# Fitting a minibinder to a YbaB/EbfC family protein

How does a binder cover greasy side chains when charged ones lie right beside them? That is the problem posed by this site on a YbaB/EbfC DNA-binding family protein from Saccharopolyspora, whose helices mix leucine and methionine with arginine and lysine. All structures and binding effects described here are computed predictions, not laboratory measurements.

Target sequence: MTEVPDIESMLADLNEKRERMRALREEAATRYFTATSEDRAVSARVDGLGKLHDLSIPDRELRSGHPTALGPKIASAINAARTQAIEDSNARLLRALPGFGS

Starting binder: SDSEIINKVLDKGEDILLKYAAKSEDPYLGNPQMSKLVKEDISKLRPFAKKMQKKESLKEILKQIFRVFPQLAEDFEDAKKEIKALIDEYLN

The 92-residue binder meets the target through a loop and its second and third helices. Each new design is made from the best design so far and compared with it.

## Design 1: Y28L+R67D+L72D

Does Y28L+R67D+L72D bind more tightly than the starting design? No, predicted binding is far weaker.

Beforehand, the binder's loop residue Y28 nestles among target M21, L24, R25, A28, L49, S89 and L93 and hydrogen-bonds to R31. On binder helix 3, R67 sits near the like-charged target R18, and L72 rests against target R18 and M21. The variant cannot be placed reliably, and the loss cannot be assigned to any single change.

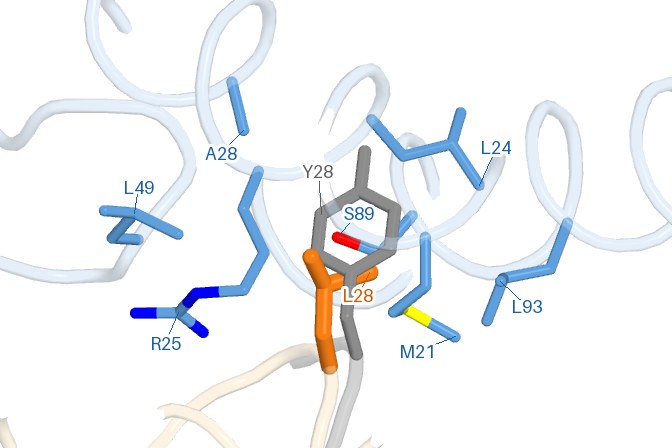
Y28L among target M21, L24, R25 and L49, with the old side chain gray, the new one orange and target residues blue. Only one of the repeated predictions is pictured each time, with dashes for its possible hydrogen bonds; only those that persist from model to model count as bonds in the text.

## Design 2: Y28M

Which binds more strongly, Y28M or the starting design? The start does, by a large predicted margin.

With only this loop position changed, no dependable binding arrangement emerges. Methionine is hydrophobic, but the pocket probably needs tyrosine's flat ring, its hydrogen bond to target R31, or both.

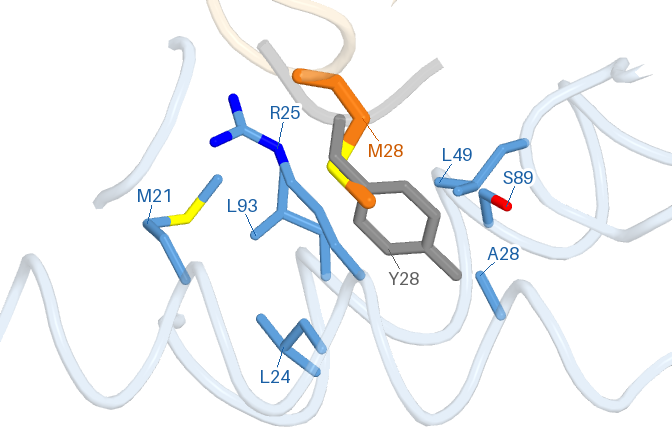
Y28M among target M21, L24, R25 and L93.

## Design 3: Q33F+K36M+E40L

How does Q33F+K36M+E40L affect the thermodynamic favorability of binding? It falls sharply in the prediction.

On binder helix 2, Q33 lies against target F100, while binder K36 and E40 graze target G101 and S102. Making all three hydrophobic leaves the binder's position uncertain, so contacts cannot explain the loss.

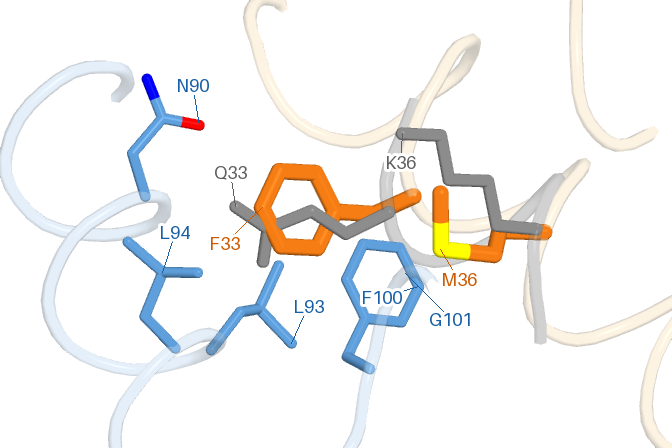
Q33F and K36M overlaid on the earlier design's pose, near target L93, L94, F100 and G101.

## Design 4: V68M

Does V68M tighten binding? No, predicted binding is essentially unchanged.

The valine on binder helix 3 touches target L14 and R18, whereas methionine touches only L14. The longer chain appears to add nothing, and it is not kept.

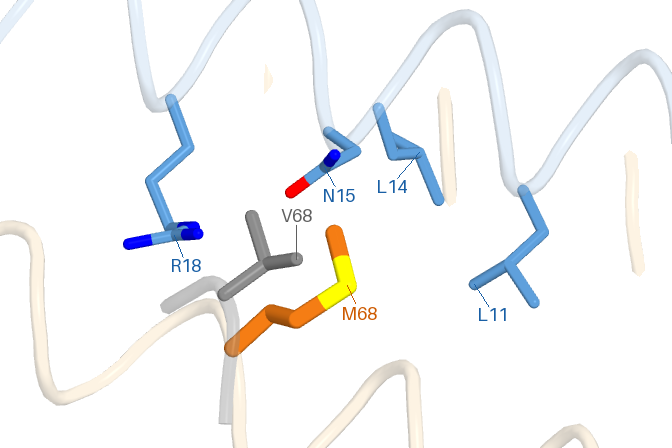
V68M beside target L11, L14, N15 and R18.

## Design 5: E25D+P27D+K51E

Which binds more strongly, E25D+P27D+K51E or the start? Neither; they look equivalent in the model.

In the binder's loop, P27 fits against target L49 and I86, and its backbone hydrogen-bonds to S89. Aspartate there merely brushes target L49, and binder position 25 stays marginal. On binder helix 2, E51 newly reaches target V4.

The binder shifts, losing the salt bridge from its D26 to target R25 but gaining a hydrogen bond from its Y28 to target S89. Gains may offset losses, and the start remains the best design so far.

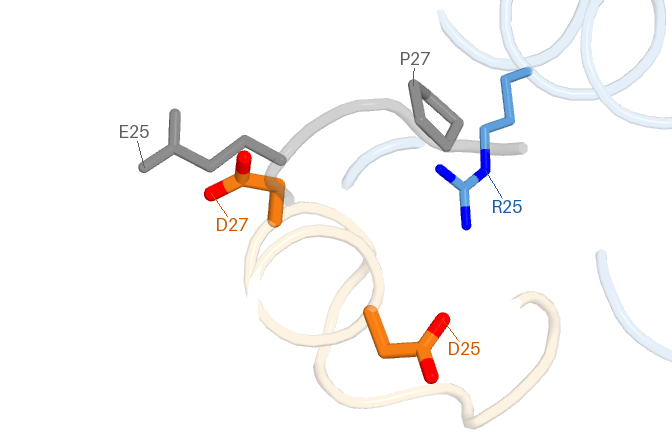
P27D and E25D near target R25, with the old binder overlaid on the new pose.

## Design 6: N31Q+E40F+F48Y

What does N31Q+E40F+F48Y do to the favorability of binding? It is predicted to go down.

The binder's loop residue N31 originally hydrogen-bonds to target N90 and touches L93. On binder helix 2, E40 is peripheral and F48 covers target I7 and M10. A longer amide or an added hydroxyl might fit poorly, but the modelled complex is too uncertain to tell.

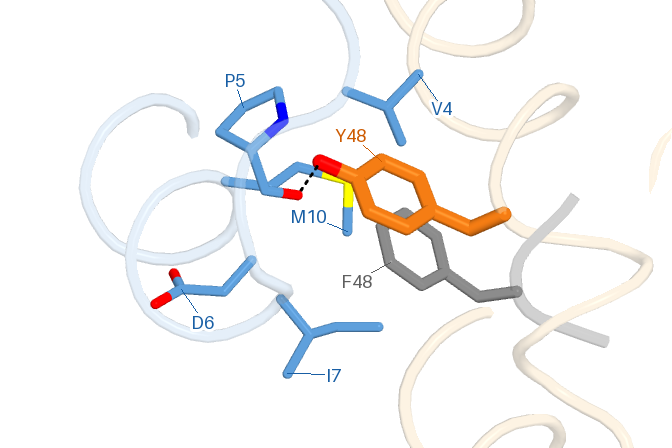
F48Y beside target V4, P5, I7 and M10.

## Design 7: I61T

Does I61T bind more tightly than the start? Yes, it is predicted to bind far more tightly.

The isoleucine on binder helix 3 touches target I7 and L11, yet threonine makes no lasting contact. Elsewhere, binder E25 gains a salt bridge to target R82, and binder N31 a hydrogen bond to target S89. The smaller side chain may let the binder settle differently. I61T is carried forward.

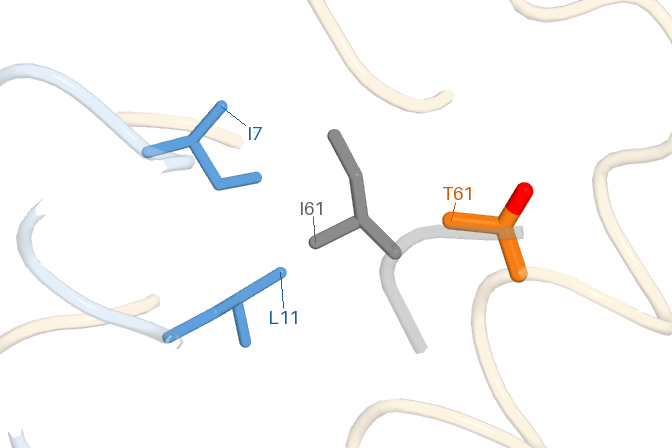
I61T beside target I7 and L11.

## Design 8: Y28K

Which binds more strongly, Y28K or the best design so far? The prediction heavily favors the latter.

Lysine replaces the loop's aromatic ring, and no reliable complex results. A flexible, positive side chain probably suits neither the pocket's hydrophobic walls nor target R25 and R31.

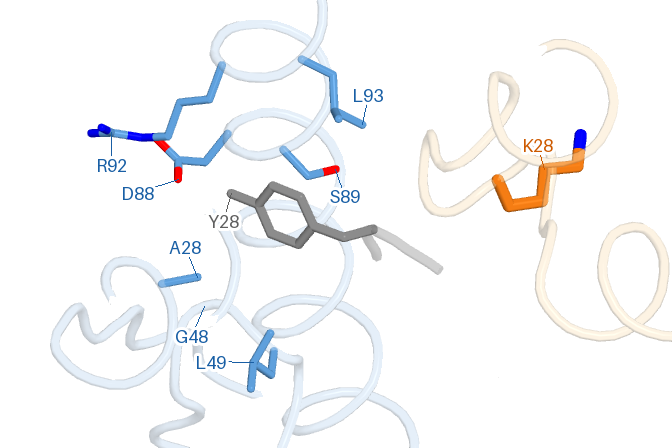
Y28K overlaid on the earlier design's pose, near target A28, L49, S89 and R92.

## Design 9: Y28V

How does the favorability of binding respond to Y28V? It drops steeply in the model.

The binder again has no clear placement. Valine is uncharged, but probably too short to span the pocket, and its side chain cannot hydrogen-bond to target R31.

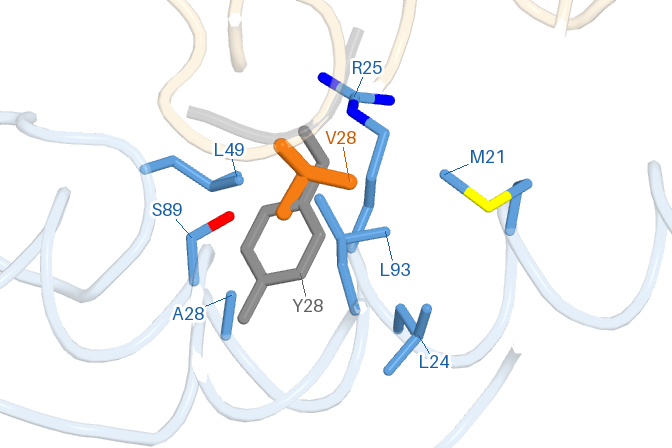
Y28V among target M21, L24, A28 and L49.

## Design 10: Y28F+D41N+K54D

Does Y28F+D41N+K54D hold the target more tightly? No, predicted binding is weaker.

Phenylalanine retains most of the loop's pocket contacts but loses target L93 and the hydrogen bond to R31. On binder helix 2, D41N trades contact with target L14 and a salt bridge to K17 for contact with M10. Binder position 54 stays off the interface. Either lost polar bond could matter, but neither is tested alone.

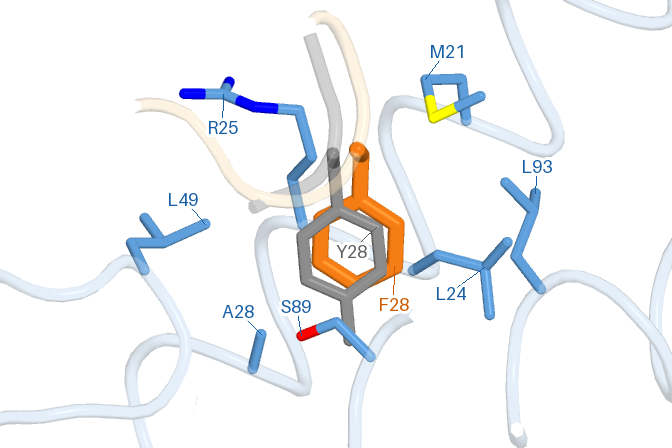
Y28F among target M21, R25, L49 and L93.

## Design 11: P27D

Which is the stronger binder, P27D or the best design so far? The existing design is computed to be far stronger.

The loop proline lies against target L49, A85 and I86, while the aspartate variant cannot be positioned with confidence. Proline probably supplies a stiff, nonpolar turn. Design 5 tolerates the same change, but with other changes, a shifted pose and a weaker reference.

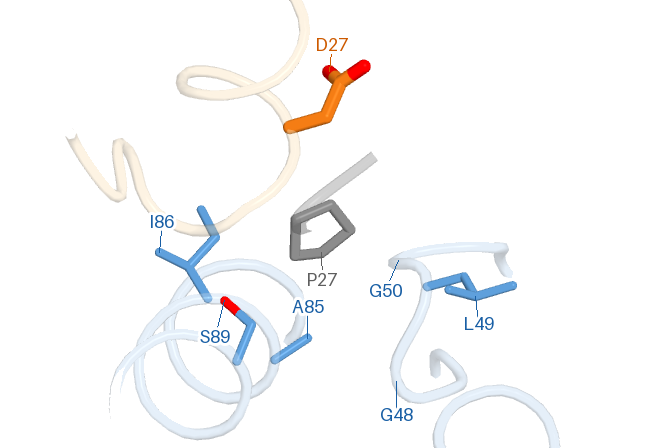
P27D overlaid on the earlier design's pose, near target L49, A85, I86 and S89.

## Design 12: Y28D+Q33W+K36M

How is the favorability of binding affected by Y28D+Q33W+K36M? It is predicted to fall a long way.

The changes replace the binder's loop tyrosine and the helix 2 residues beside target F100 and S102. No trustworthy pose remains. Burying aspartate in the pocket is a plausible cost, though the other changes may contribute.

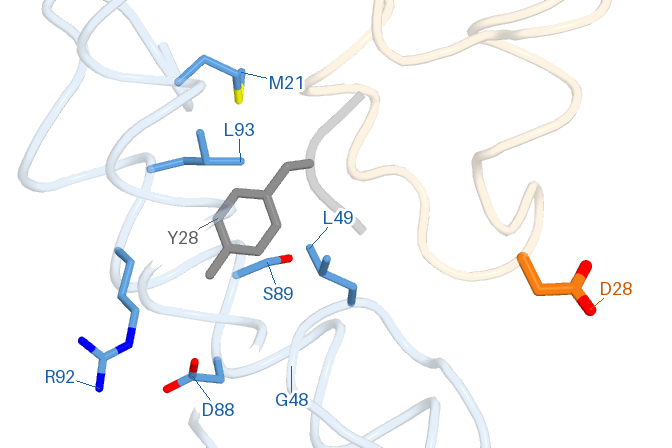
Y28D overlaid on the earlier design's pose, near target M21, L49, S89 and L93.

## Design 13: L29Q

Does L29Q bind more tightly? No, modelled binding is much weaker.

The loop leucine leans on target R25, which glutamine only skims. Binder P27 also loses its backbone hydrogen bond to target S89. Leucine may brace the loop against the nonpolar stem of that arginine.

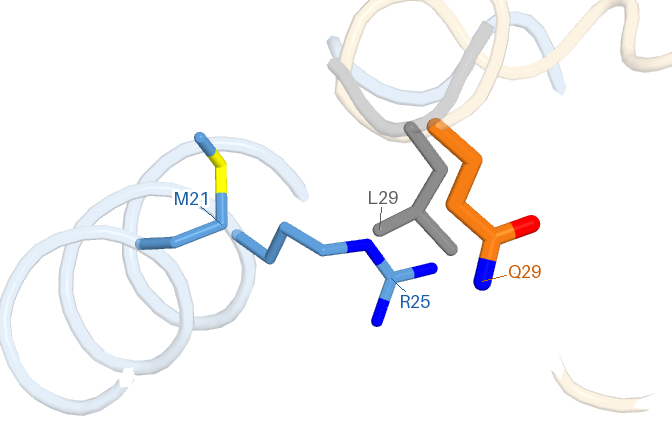
L29Q beside target M21 and R25.

## Design 14: L45K

Which binds more strongly, L45K or the best design so far? The latter is predicted to be stronger.

Both side chains reach target M10 from binder helix 2. With lysine, however, the salt bridges from binder D41 to target K17 and from binder E25 to target R82 disappear. A positive charge may unsettle this hydrophobic patch.

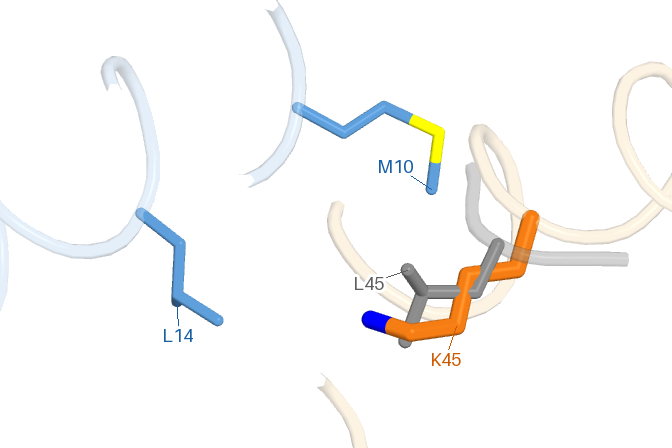
L45K beside target M10 and L14.

## Design 15: A73T

What happens to the favorability of binding with A73T? It decreases greatly in the prediction.

Neither residue at this position on binder helix 3 keeps contact with the target. Binder E25 loses its salt bridge to target R82, but the contacts do not explain so large an effect.

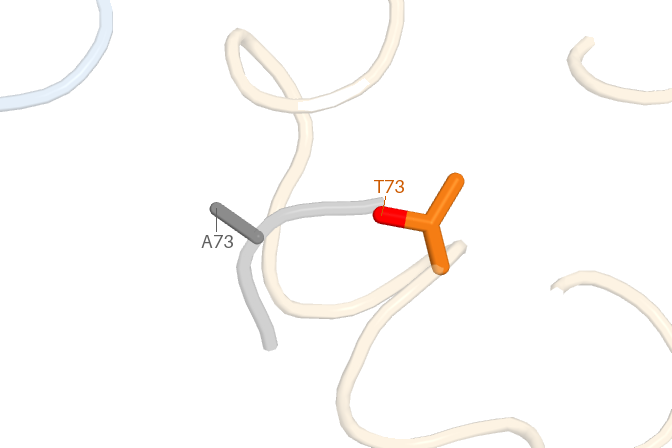
A73T, with the old binder overlaid on the new pose.

## Design 16: Q71T

Does Q71T bind more tightly than the best design so far? Yes, predicted binding is tighter.

The glutamine on binder helix 3 has no stable partner on the target, whereas threonine meets target L14 and R18, perhaps helped by its compact shape and methyl group. Binder K44 gains a salt bridge to target D13. The bridge from binder E25 to target R82 is lost, so it appears dispensable. Q71T is kept alongside I61T.

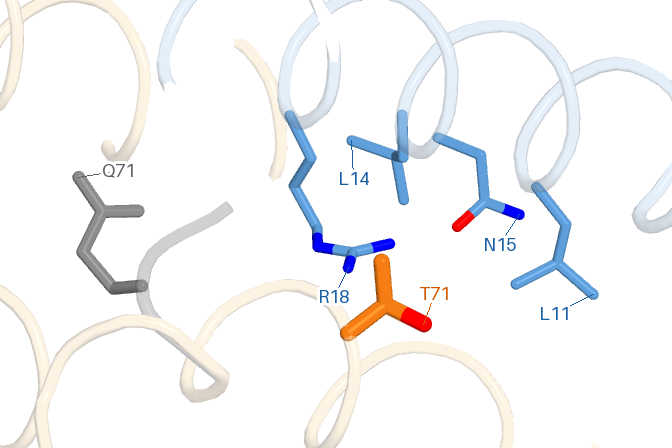
Q71T near target L11, L14, N15 and R18, with the old binder overlaid on the new pose.

## Design 17: Y28L+F48I+D75E

Which binds more strongly, Y28L+F48I+D75E or the best design so far? The existing design leads by a wide computed margin.

Leucine in the binder's loop loses target M21, A28, L49 and the hydrogen bond to R31. On binder helix 2, I48 adds contacts with target V4, P5 and D6, while binder loop position 75 remains marginal. An underfilled pocket is the likely cost, although Y28L is not isolated.

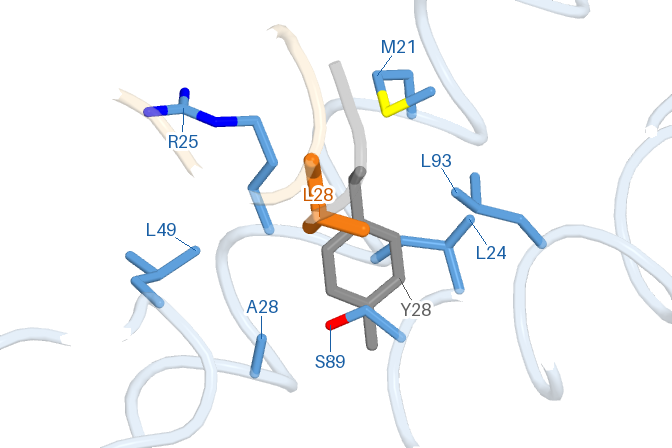
Y28L among target L24, R25, S89 and L93.

## Design 18: P32K

How does P32K alter the favorability of binding? It is expected to drop sharply.

Neither side chain engages the target steadily, yet binder P27 loses target A85, I86 and its hydrogen bond to S89. Proline near the start of binder helix 2 may hold the preceding loop in shape.

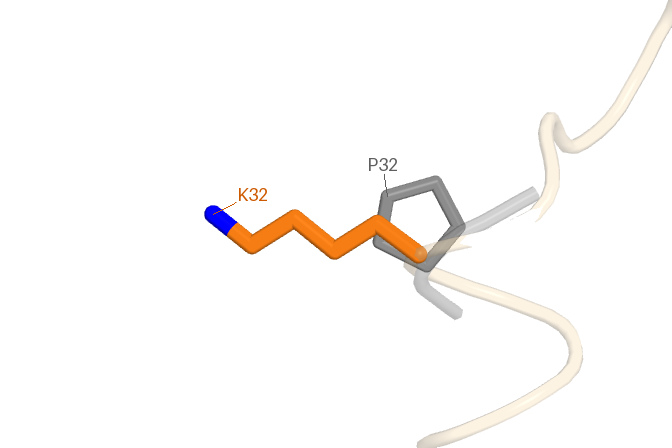
P32K, with the old binder overlaid on the new pose.

## Design 19: Q33R+E40T+D41F

Does Q33R+E40T+D41F bind more tightly? Yes, the model predicts tighter binding.

All three lie on binder helix 2. Where Q33 only grazes target L94, arginine stretches across target L93, L94, F100 and G101. Binder T40 firms up a slight contact with target F100. Binder F41 gives up the salt bridge to target K17 but covers M10, D13, L14 and K17. Broader packing probably outweighs the lost charge pair, though credit belongs to the set, which is kept.

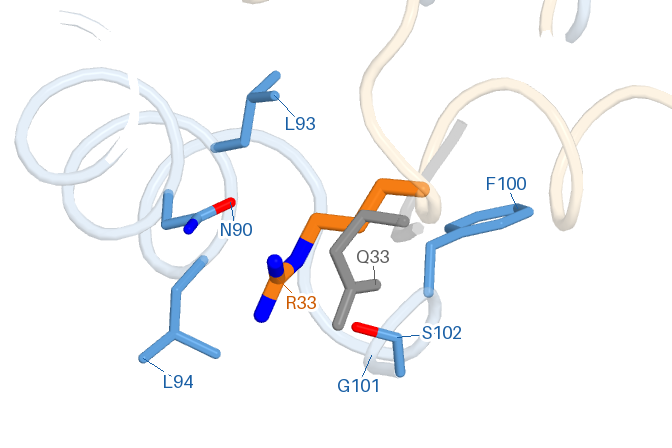
Q33R beside target L93, L94, F100 and G101.

## What this target wants from a binder

The best design overall is design 19, carrying Q33R+E40T+D41F+I61T+Q71T. It is predicted to bind far more strongly than the start, with a confidently modelled interface.

Final sequence: SDSEIINKVLDKGEDILLKYAAKSEDPYLGNPRMSKLVKTFISKLRPFAKKMQKKESLKETLKQIFRVFPTLAEDFEDAKKEIKALIDEYLN

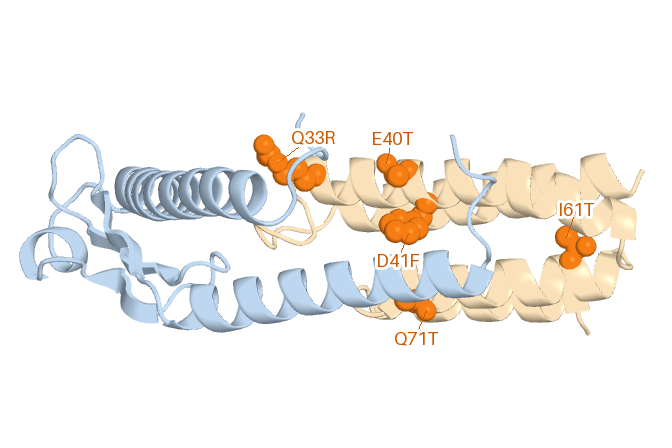
The final complex, with the target pale blue, the binder pale orange and side chains that differ from the start as orange spheres.

The predictions favor a binder loop built around Y28, whose ring fills the pocket between target M21, L49 and L93 and whose hydroxyl can reach R31. Nonpolar P27 and L29 flank it on the binder, with D26 and N31 making polar bonds to target R25 and N90.

Along the binder's helices, the predictions favor broad packing, even against charged residues. That means R33, T40 and aromatic F41 as a set, a nonpolar L45 on target M10, and a compact binder T71 beside target L14 and R18. They also favor small, polar threonine over isoleucine at binder position 61.

The predictions argue against replacing binder Y28, or putting aspartate at 27, glutamine at 29 or lysine at 45. They favor leaving binder P32 and A73 alone too, since a residue can matter greatly without steadily touching the target.